Fitting a nanobody to a helical face of a DUF2795 protein

A surface of helices studded with small and oily side chains poses a problem of fit: a binder has to cover the nonpolar groups without crowding them, while accommodating the charged residues nearby. The target here was a DUF2795 domain-containing protein from Actinomycetospora, possibly just one domain of it, and the binder was a nanobody of 117 residues. All structures and binding effects described here were predicted by computer, and none was measured.

Target sequence: MAAVLDGIDFPVRPWQIAAAADEFGVDALTRTKIAQIPDREYSDVFDIVVALTSTPAHLRSRRPL

Starting nanobody: QVQLQESGGGLVQPGGSLRLSCAASGSISDDDIVGWYRQAPGKQREPVAISLSEDSPLYAEPVKGRFTISRDNAQNKVYLQMNSLKPEDTAVYYCWLFDFKTDKKSWGQGTQVTVSS

Predicted structure:
């Protein structure tokens, strides 16, 4: 995960994270989770990981965003 | 479902240190994401520190350089070393584990940290 974001200039948006993940060749589960994070700017890896570990609303809507 | 129990909280003076411990009832694998959240009175629970894997610590900006997360997968333990504590660090601290493959989260019951002179 951290290696995927190596060399990326923050802040980044989800499409930039997805592009880096596609270039790195992450597995399908990880790629799906990246597609589901909120569409906003992310300031560092910590911010991205917090988003990735949150349950996306469309999978199950009972958890805080 | 893994059960988590925090310990090590207490009352400390500003500038002091505390070490929080979190015991897991089951195995912590290297693929598990673990961390610490905190909730101050009247505020939303916020992330503090996350361990992506055994050697990948991440921190929220307010605690960088002061807090250190570590994990001992062999003993099913997660730690948070808190140095240079400030009154604004006063909160209930929760241990947290996320199984990335199943999207399942586990939370501890919380341990109170109070930083006051």
């Amino acid at each position: 995960m951290a290696a995927v974001l190596d060399g990326i200039d923050f802040p980044v948006r989800p499409w930039q994270i997805a592009a880096a993940a596609d270039e790195f060749g992450v597995d399908a589960l990880t790629r799906t989770k990246i597609a589901q994070i909120p569409d906003r700017e992310y300031s560092d890896v910590f911010d991205i990981v917090v988003a990735l570990t949150s349950t996306p609303a469309h999978l199950r809507s009972r958890r805080p965003l | 479902q893994v059960q988590l129990q925090e310990s090590g909280g207490g009352l400390v003076q500003p500038g002091g240190s505390l070490r929080l411990s979190c015991a897991a009832s089951g195995s912590i694998s290297d693929d598990d994401i673990v961390g610490w959240y905190r909730q101050a009175p009247g505020k939303q629970r916020e992330p503090v520190a996350i361990s992506l894997s055994e050697d990948s610590p991440l921190y929220a900006e307010p605690v960088k350089g002061r807090f250190t997360i570590s994990r001992d997968n062999a003993q099913n333990k997660v730690y948070l070393q808190m140095n240079s504590l400030k009154p604004e660090d006063t909160a209930v601290y929760y241990c947290w584990l996320f199984d990335f493959k199943t999207d399942k989260k586990s939370w501890g019951q919380g341990t109170q940290v109070t930083v006051s002179s």

Residues are numbered sequentially along each chain, without any antibody numbering scheme. In the starting model, the nanobody's CDR2 loop and nearby framework covered target Val45, Phe46, Val49 and Val50. Its CDR3 loop met target Thr30, Lys33 and Thr53, while binder Lys64 and Asp103 formed salt bridges with target Asp44 and Lys33, respectively. Each candidate was made by mutating the current lead, the best nanobody so far, and was compared with it.

The first candidate carried S56M/Y59F in CDR2, where Ser56 had no steady target contact and Tyr59 only grazed target Phe46. Once these mutations were made, the predicted interaction was strengthened, and the candidate became the current lead. Met56 lay against target Ala2 and Asp6, Phe59 remained peripheral, and binder Phe100 picked up target Met1. The longer methionine plausibly reached surface that serine could not, though this comparison alone could not divide the credit.

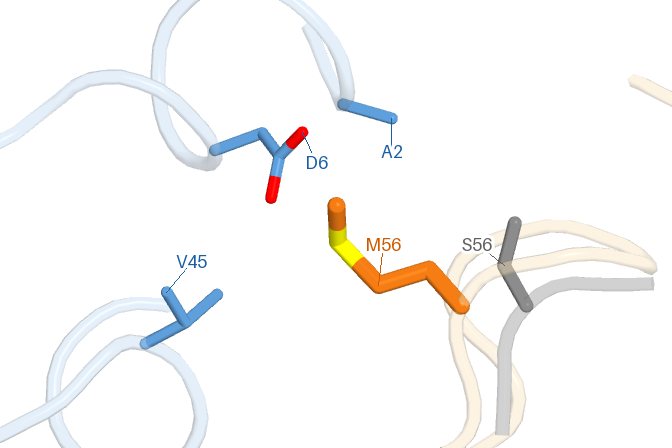
S56M is shown near target Ala2, Asp6 and Val45, with the old side chain gray, the new one orange and target residues blue. Throughout, dashed lines are the polar contacts of just the one model drawn; only those that persist from model to model count as bonds in the text.

Next came F59R/F100G. Phe59 skimmed target Phe46, whereas Phe100 in CDR3 rested on target Met1, Thr30 and Lys33, with a backbone hydrogen bond to the lysine. This pair tended to worsen predicted binding and was dropped. Arg59 stayed marginal, Gly100 scarcely reached target Leu29 and Lys33, and binder Lys64 lost its salt bridge. Removing a well-seated ring was the likelier cause, but the arginine may have contributed.

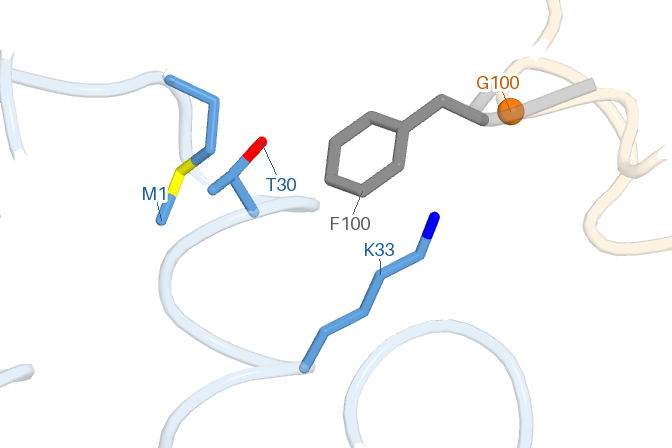
F100G is shown with target Met1, Thr30 and Lys33.

K101V replaced a CDR3 lysine that brushed target Leu29. Applied to the current lead, it yielded an equivalent binder in the prediction and was not kept. Val101 did settle against Leu29, but this small nonpolar contact apparently added little.

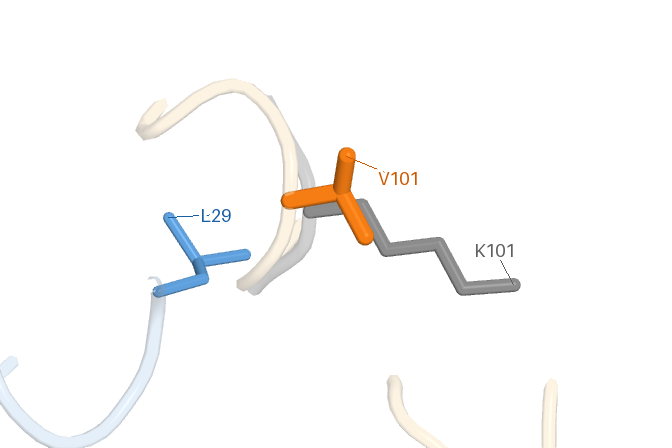
K101V is shown beside target Leu29.

F100W enlarged the CDR3 ring that lay on target Met1, Thr30 and Lys33. The computed outcome for engagement of the target was an improvement, and this became the current lead. Trp100 kept those contacts and the backbone hydrogen bond, reached target Leu52, and formed a hydrogen bond to Thr30. Indole offers a broader face than phenyl and also carries an NH donor, which probably suited this partly polar patch.

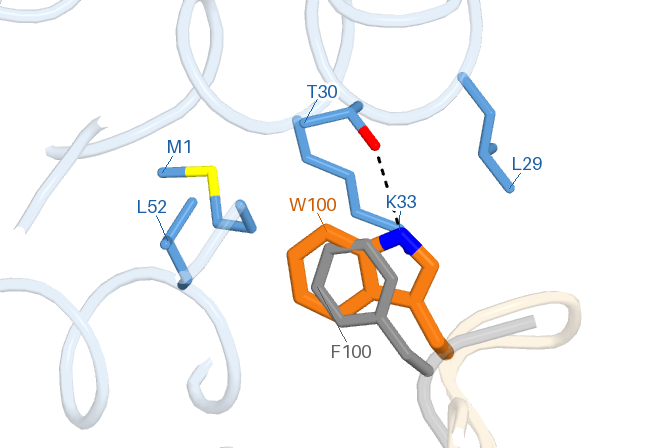
F100W is shown among target Met1, Leu29, Thr30, Lys33 and Leu52.

M56Y exchanged the CDR2 methionine resting on target Ala2 and Asp6 for an aromatic residue. The model expected binding to hold, and methionine stayed. Tyr56 retained both partners and added target Val45, suggesting that the position had room for a ring but no particular need of one.

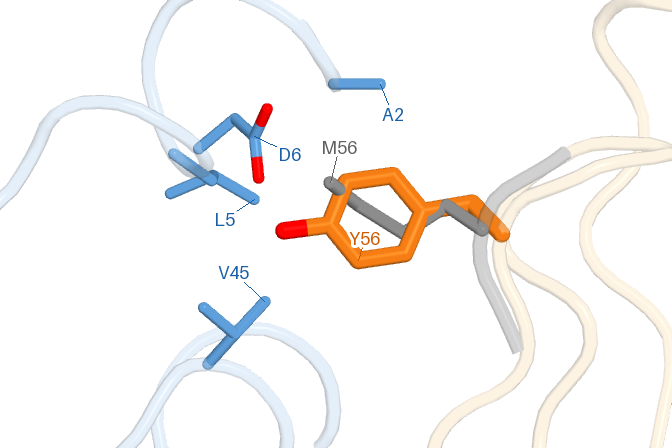
M56Y is shown with target Ala2, Leu5, Asp6 and Val45.

L52V/L58N altered two CDR2 leucines, Leu52 on target Ala2 and Val49, and Leu58 on target Val45, Phe46 and Val49. The takeaway was that predicted binding deteriorated, so both leucines remained. Val52 kept the same partners, but Asn58 lost Val49, and new contacts from binder Met56 to target Leu5 and Val45 did not compensate. A polar amide on an oily patch was a plausible cost, as was the shorter reach of valine.

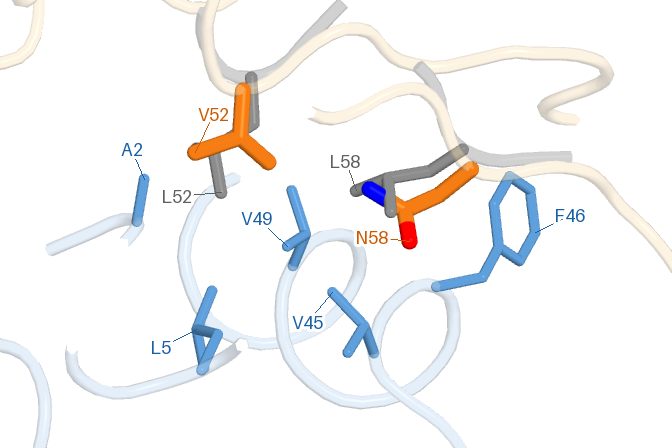
L52V/L58N is shown against target Ala2, Leu5, Val45, Phe46 and Val49.

F59Y restored the original tyrosine where Phe59 lightly touched target Phe46. With this mutation made, the modelled interaction was preserved, and the current lead stood. Tyr59 was just as peripheral. Since the hydroxyl seemed immaterial, the earlier gain from S56M/Y59F probably came from the methionine.

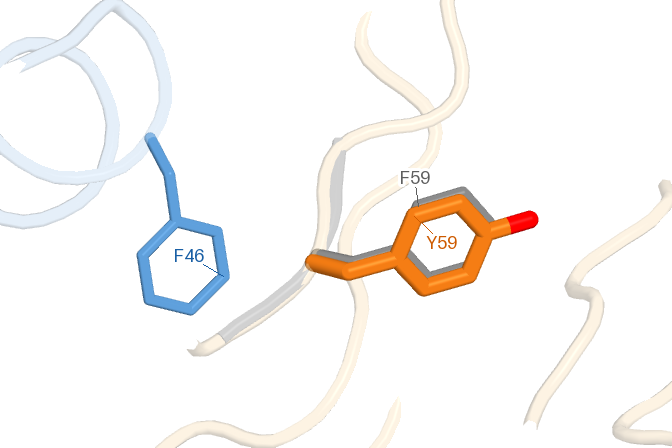
F59Y is shown next to target Phe46.

Consider L58F/F98I, which changed the CDR2 leucine on target Val45, Phe46 and Val49 along with a CDR3 phenylalanine on target Thr53. It worsened predicted binding severely and was discarded. Both new residues kept their predecessors' partners, but contacts shifted elsewhere. Binder Ile33, Leu52 and Met56 lost target Val49, Ala2 and Asp6, respectively, while binder Ile50 gained target Val50 and Lys101 gained target Leu29. The changed shapes may have reseated the nanobody, though neither mutation could be blamed individually.

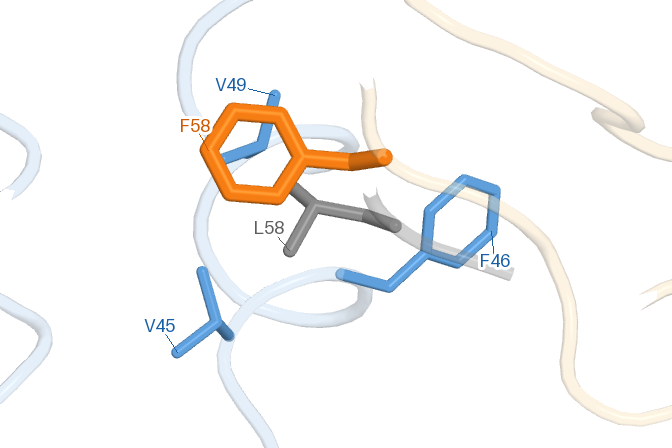
L58F is shown with target Val45, Phe46 and Val49.

I33H changed a CDR1 isoleucine that, in the current lead, leaned on target Val49. It yielded what was predicted to be a looser binder and was set aside. His33 left Val49 and only skimmed target Thr53. The flat, more polar imidazole was probably a poor substitute for an aliphatic side chain beside valine.

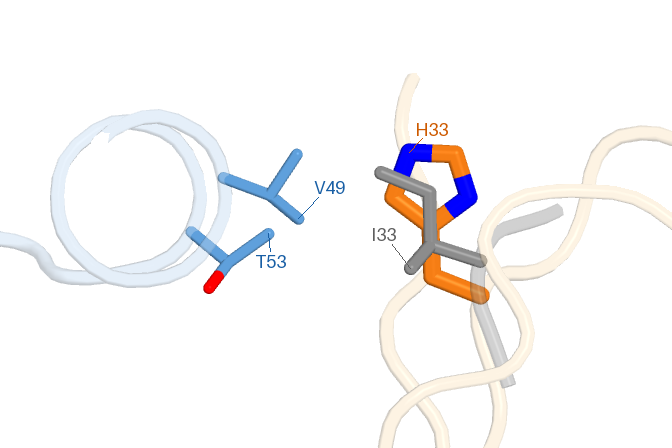
I33H is shown near target Val49 and Thr53.

L52F put a ring in place of the CDR2 leucine touching target Ala2 and Val49. The outcome was a predicted improvement, making this the current lead. Phe52 spanned target Met1, Ala2, Leu5 and Val49. Binder Met56 also gained target Leu5 and binder Lys101 gained target Leu29, although Ile33 slipped off Val49. The larger hydrophobic face seemed to connect the target's N-terminal residues with the patch around Val49.

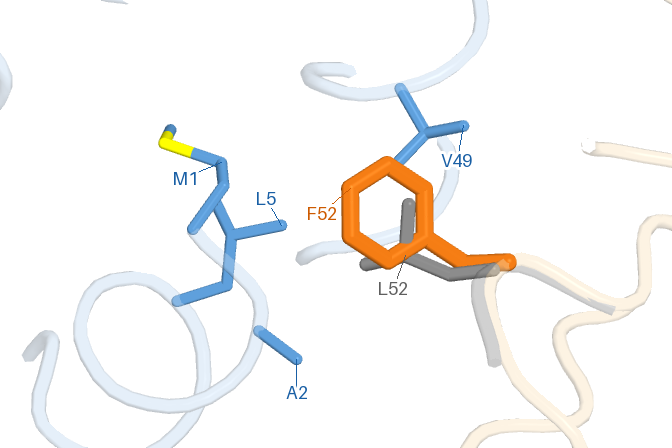
L52F is shown among target Met1, Ala2, Leu5 and Val49.

I50A/F52Y changed that ring, with its contacts to target Met1, Ala2, Leu5 and Val49, together with CDR2 Ile50, which covered target Phe46 and Val49. The model expected binding to fall sharply, and the pair was abandoned. Ala50 reached only Phe46, and Tyr52 only Met1 and Ala2. Binder Ile33 moved onto target Val49 and Thr53, while Met56 lost target Leu5 and Lys101 lost target Leu29. A cavity left by alanine, a hydroxyl in nonpolar surroundings, or both could have explained the drop.

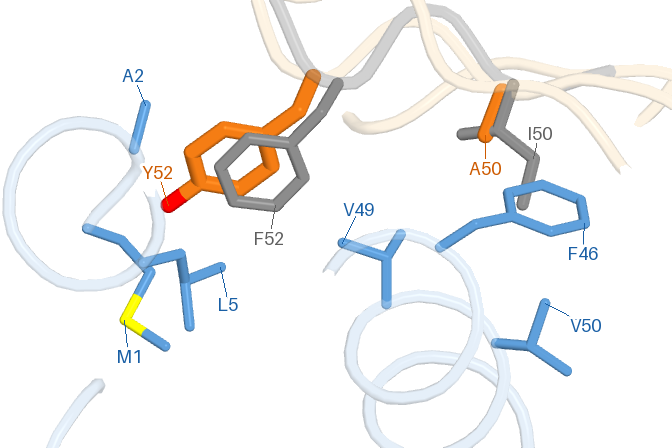
I50A/F52Y is shown with target Met1, Ala2, Leu5, Phe46, Val49 and Val50.

L58I swapped the leucine on target Val45, Phe46 and Val49 for its isomer. Here the takeaway was weaker computed binding, and leucine was retained. Ile58 touched the same residues, so the contacts did not explain the loss. Branching closer to the backbone may have spoiled a close fit.

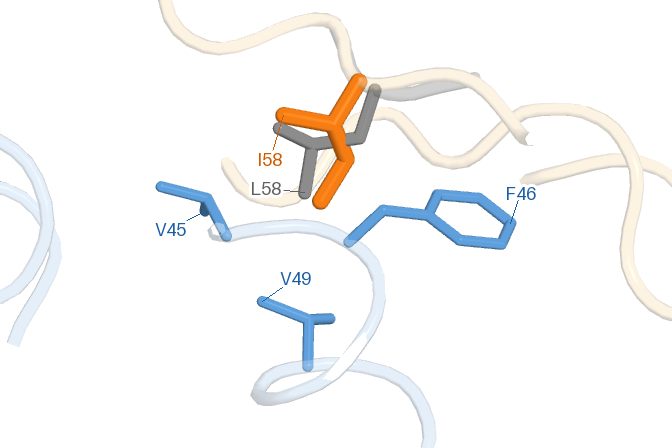
L58I is shown against target Val45, Phe46 and Val49.

D32N removed the charge from a CDR1 aspartate with no lasting target contact. Once it was made, the predicted interaction was much as before, and the mutation was not adopted. Asn32 likewise stayed clear of the target. Binder Met56 lost target Asp6, which hinted that this contact was dispensable.

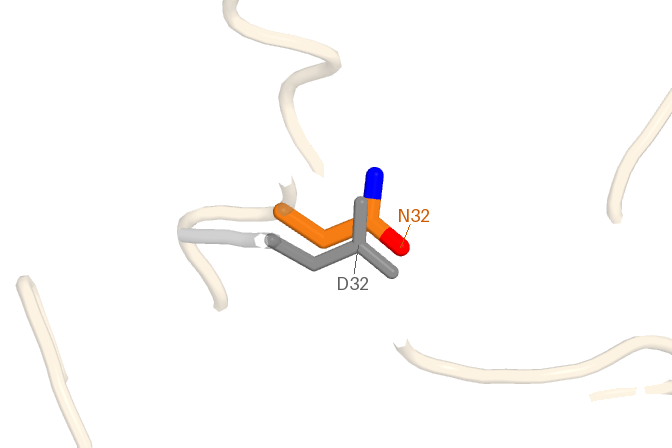
D32N is shown with no target residue close enough to be drawn.

F52T/F59E replaced two CDR2 rings, Phe52 on target Met1, Ala2, Leu5 and Val49, and Phe59 at the margin of target Phe46. The pair tended to weaken modelled binding and went no further. Thr52 held only Val49, Glu59 remained marginal, and binder Met56 lost target Leu5 and Asp6. Lost nonpolar coverage at position 52 was the more obvious explanation, although the added charge was not tested separately.

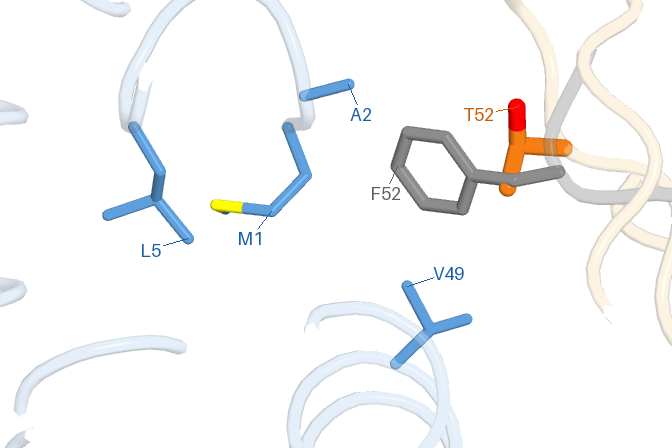
F52T is shown with target Met1, Ala2, Leu5 and Val49.

M56I put a branched side chain where methionine stretched across target Ala2, Leu5 and Asp6. It gave a looser binder in the prediction, so methionine remained. Ile56 touched Ala2 alone. Given that tyrosine had been tolerated here, reach appeared to matter more than hydrophobicity by itself.

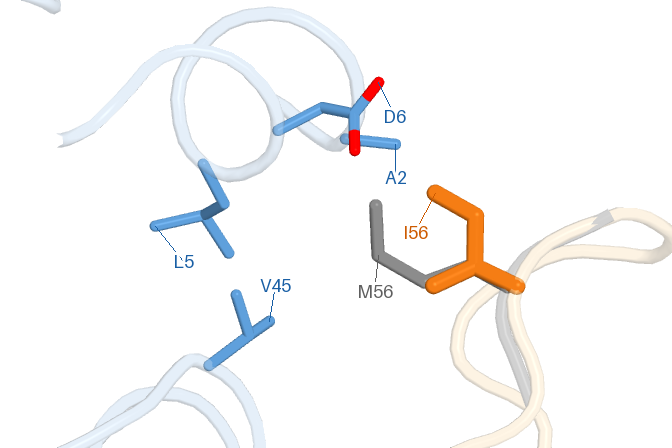
M56I is shown near target Ala2, Leu5, Asp6 and Val45.

S53T/K105Q combined mutations in CDR2 and CDR3. Binder Ser53 grazed target Ala2, while Lys105 formed a hydrogen bond to the backbone of target Thr53 and sat close to the like charge of target Arg60. The computed outcome was an improvement, and the candidate became the current lead. The binder's new Thr53 still only grazed Ala2, and Gln105 gave up the hydrogen bond, just brushing target Thr53. Relief of charge repulsion may have outweighed that loss, but a contribution from S53T could not be excluded.

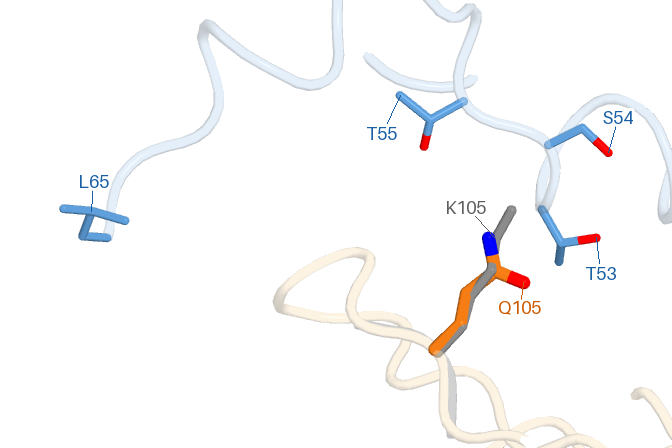
K105Q is shown with target Thr53, Ser54, Thr55 and Leu65.

K101S shortened the CDR3 lysine that by now lay against target Leu29. The model expected binding to hold, and the current lead was unchanged. Ser101 made only glancing contact with Leu29. As with valine at this position, the extent of that contact seemed to matter little.

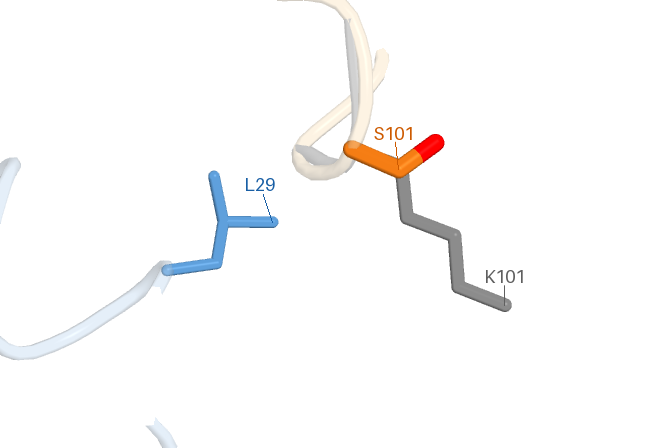
K101S is shown beside target Leu29.

F59Y/K104E paired a mutation at Phe59, on the fringe of target Phe46, with a charge reversal at CDR3 Lys104, which had no stable target contact. The takeaway was that predicted binding held steady, and neither was carried forward. Tyr59 stayed on the fringe and Glu104 stayed off the target, consistent with both lying outside the working interface.

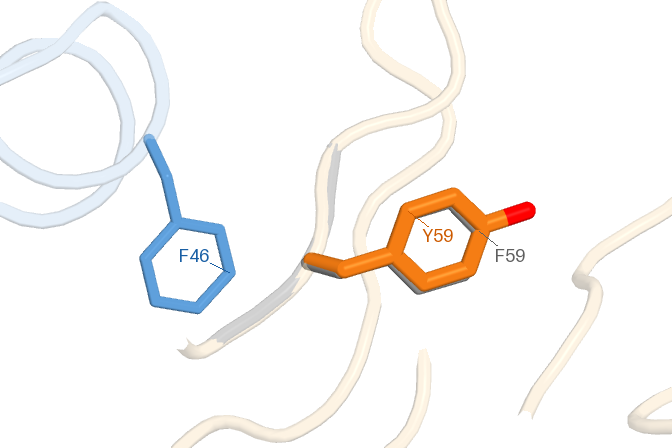
F59Y is shown alongside target Phe46.

The best design overall was therefore the lead that emerged from S53T/K105Q, carrying L52F/S53T/S56M/Y59F/F100W/K105Q relative to the start. It was predicted to bind far better than the starting nanobody, and its interface was modelled with confidence.

Final nanobody: QVQLQESGGGLVQPGGSLRLSCAASGSISDDDIVGWYRQAPGKQREPVAISFTEDMPLFAEPVKGRFTISRDNAQNKVYLQMNSLKPEDTAVYYCWLFDWKTDKQSWGQGTQVTVSS

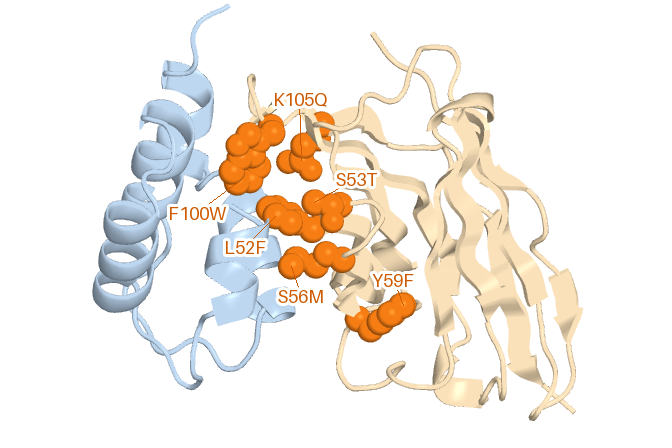
The whole final complex is shown with the target pale blue, the nanobody pale orange and the side chains that differ from the start as orange spheres.

For this target, the predictions favored closely fitted nonpolar coverage of Val45, Phe46, Val49 and Val50, supplied by binder Pro47, Ile50, Leu58 and Ala60. They favored extending it to target Met1, Ala2 and Leu5 with phenylalanine at binder position 52 and a long side chain, such as methionine, at 56. In CDR3, tryptophan at 100 offered both a broad face and a hydrogen bond to the patch formed by target Thr30, Lys33 and Leu52, while Trp96 and Phe98 covered target Thr53. The salt bridges from binder Lys64 and Asp103 were present in the final model, though neither residue was mutated. A neutral residue at 105 was favored near target Arg60, with the caveat that it arrived together with S53T.

The predictions argued against histidine at binder position 33 and isoleucine at 56 or 58. Less directly, because the mutations came in pairs, they discouraged shrinking positions 50, 52 or 100, placing polar groups at 52 or 58, and combining a ring at 58 with the loss of the ring at 98. The mutations tried at 32, 101 and 104, and the choice of phenylalanine or tyrosine at 59, made little difference to expected binding.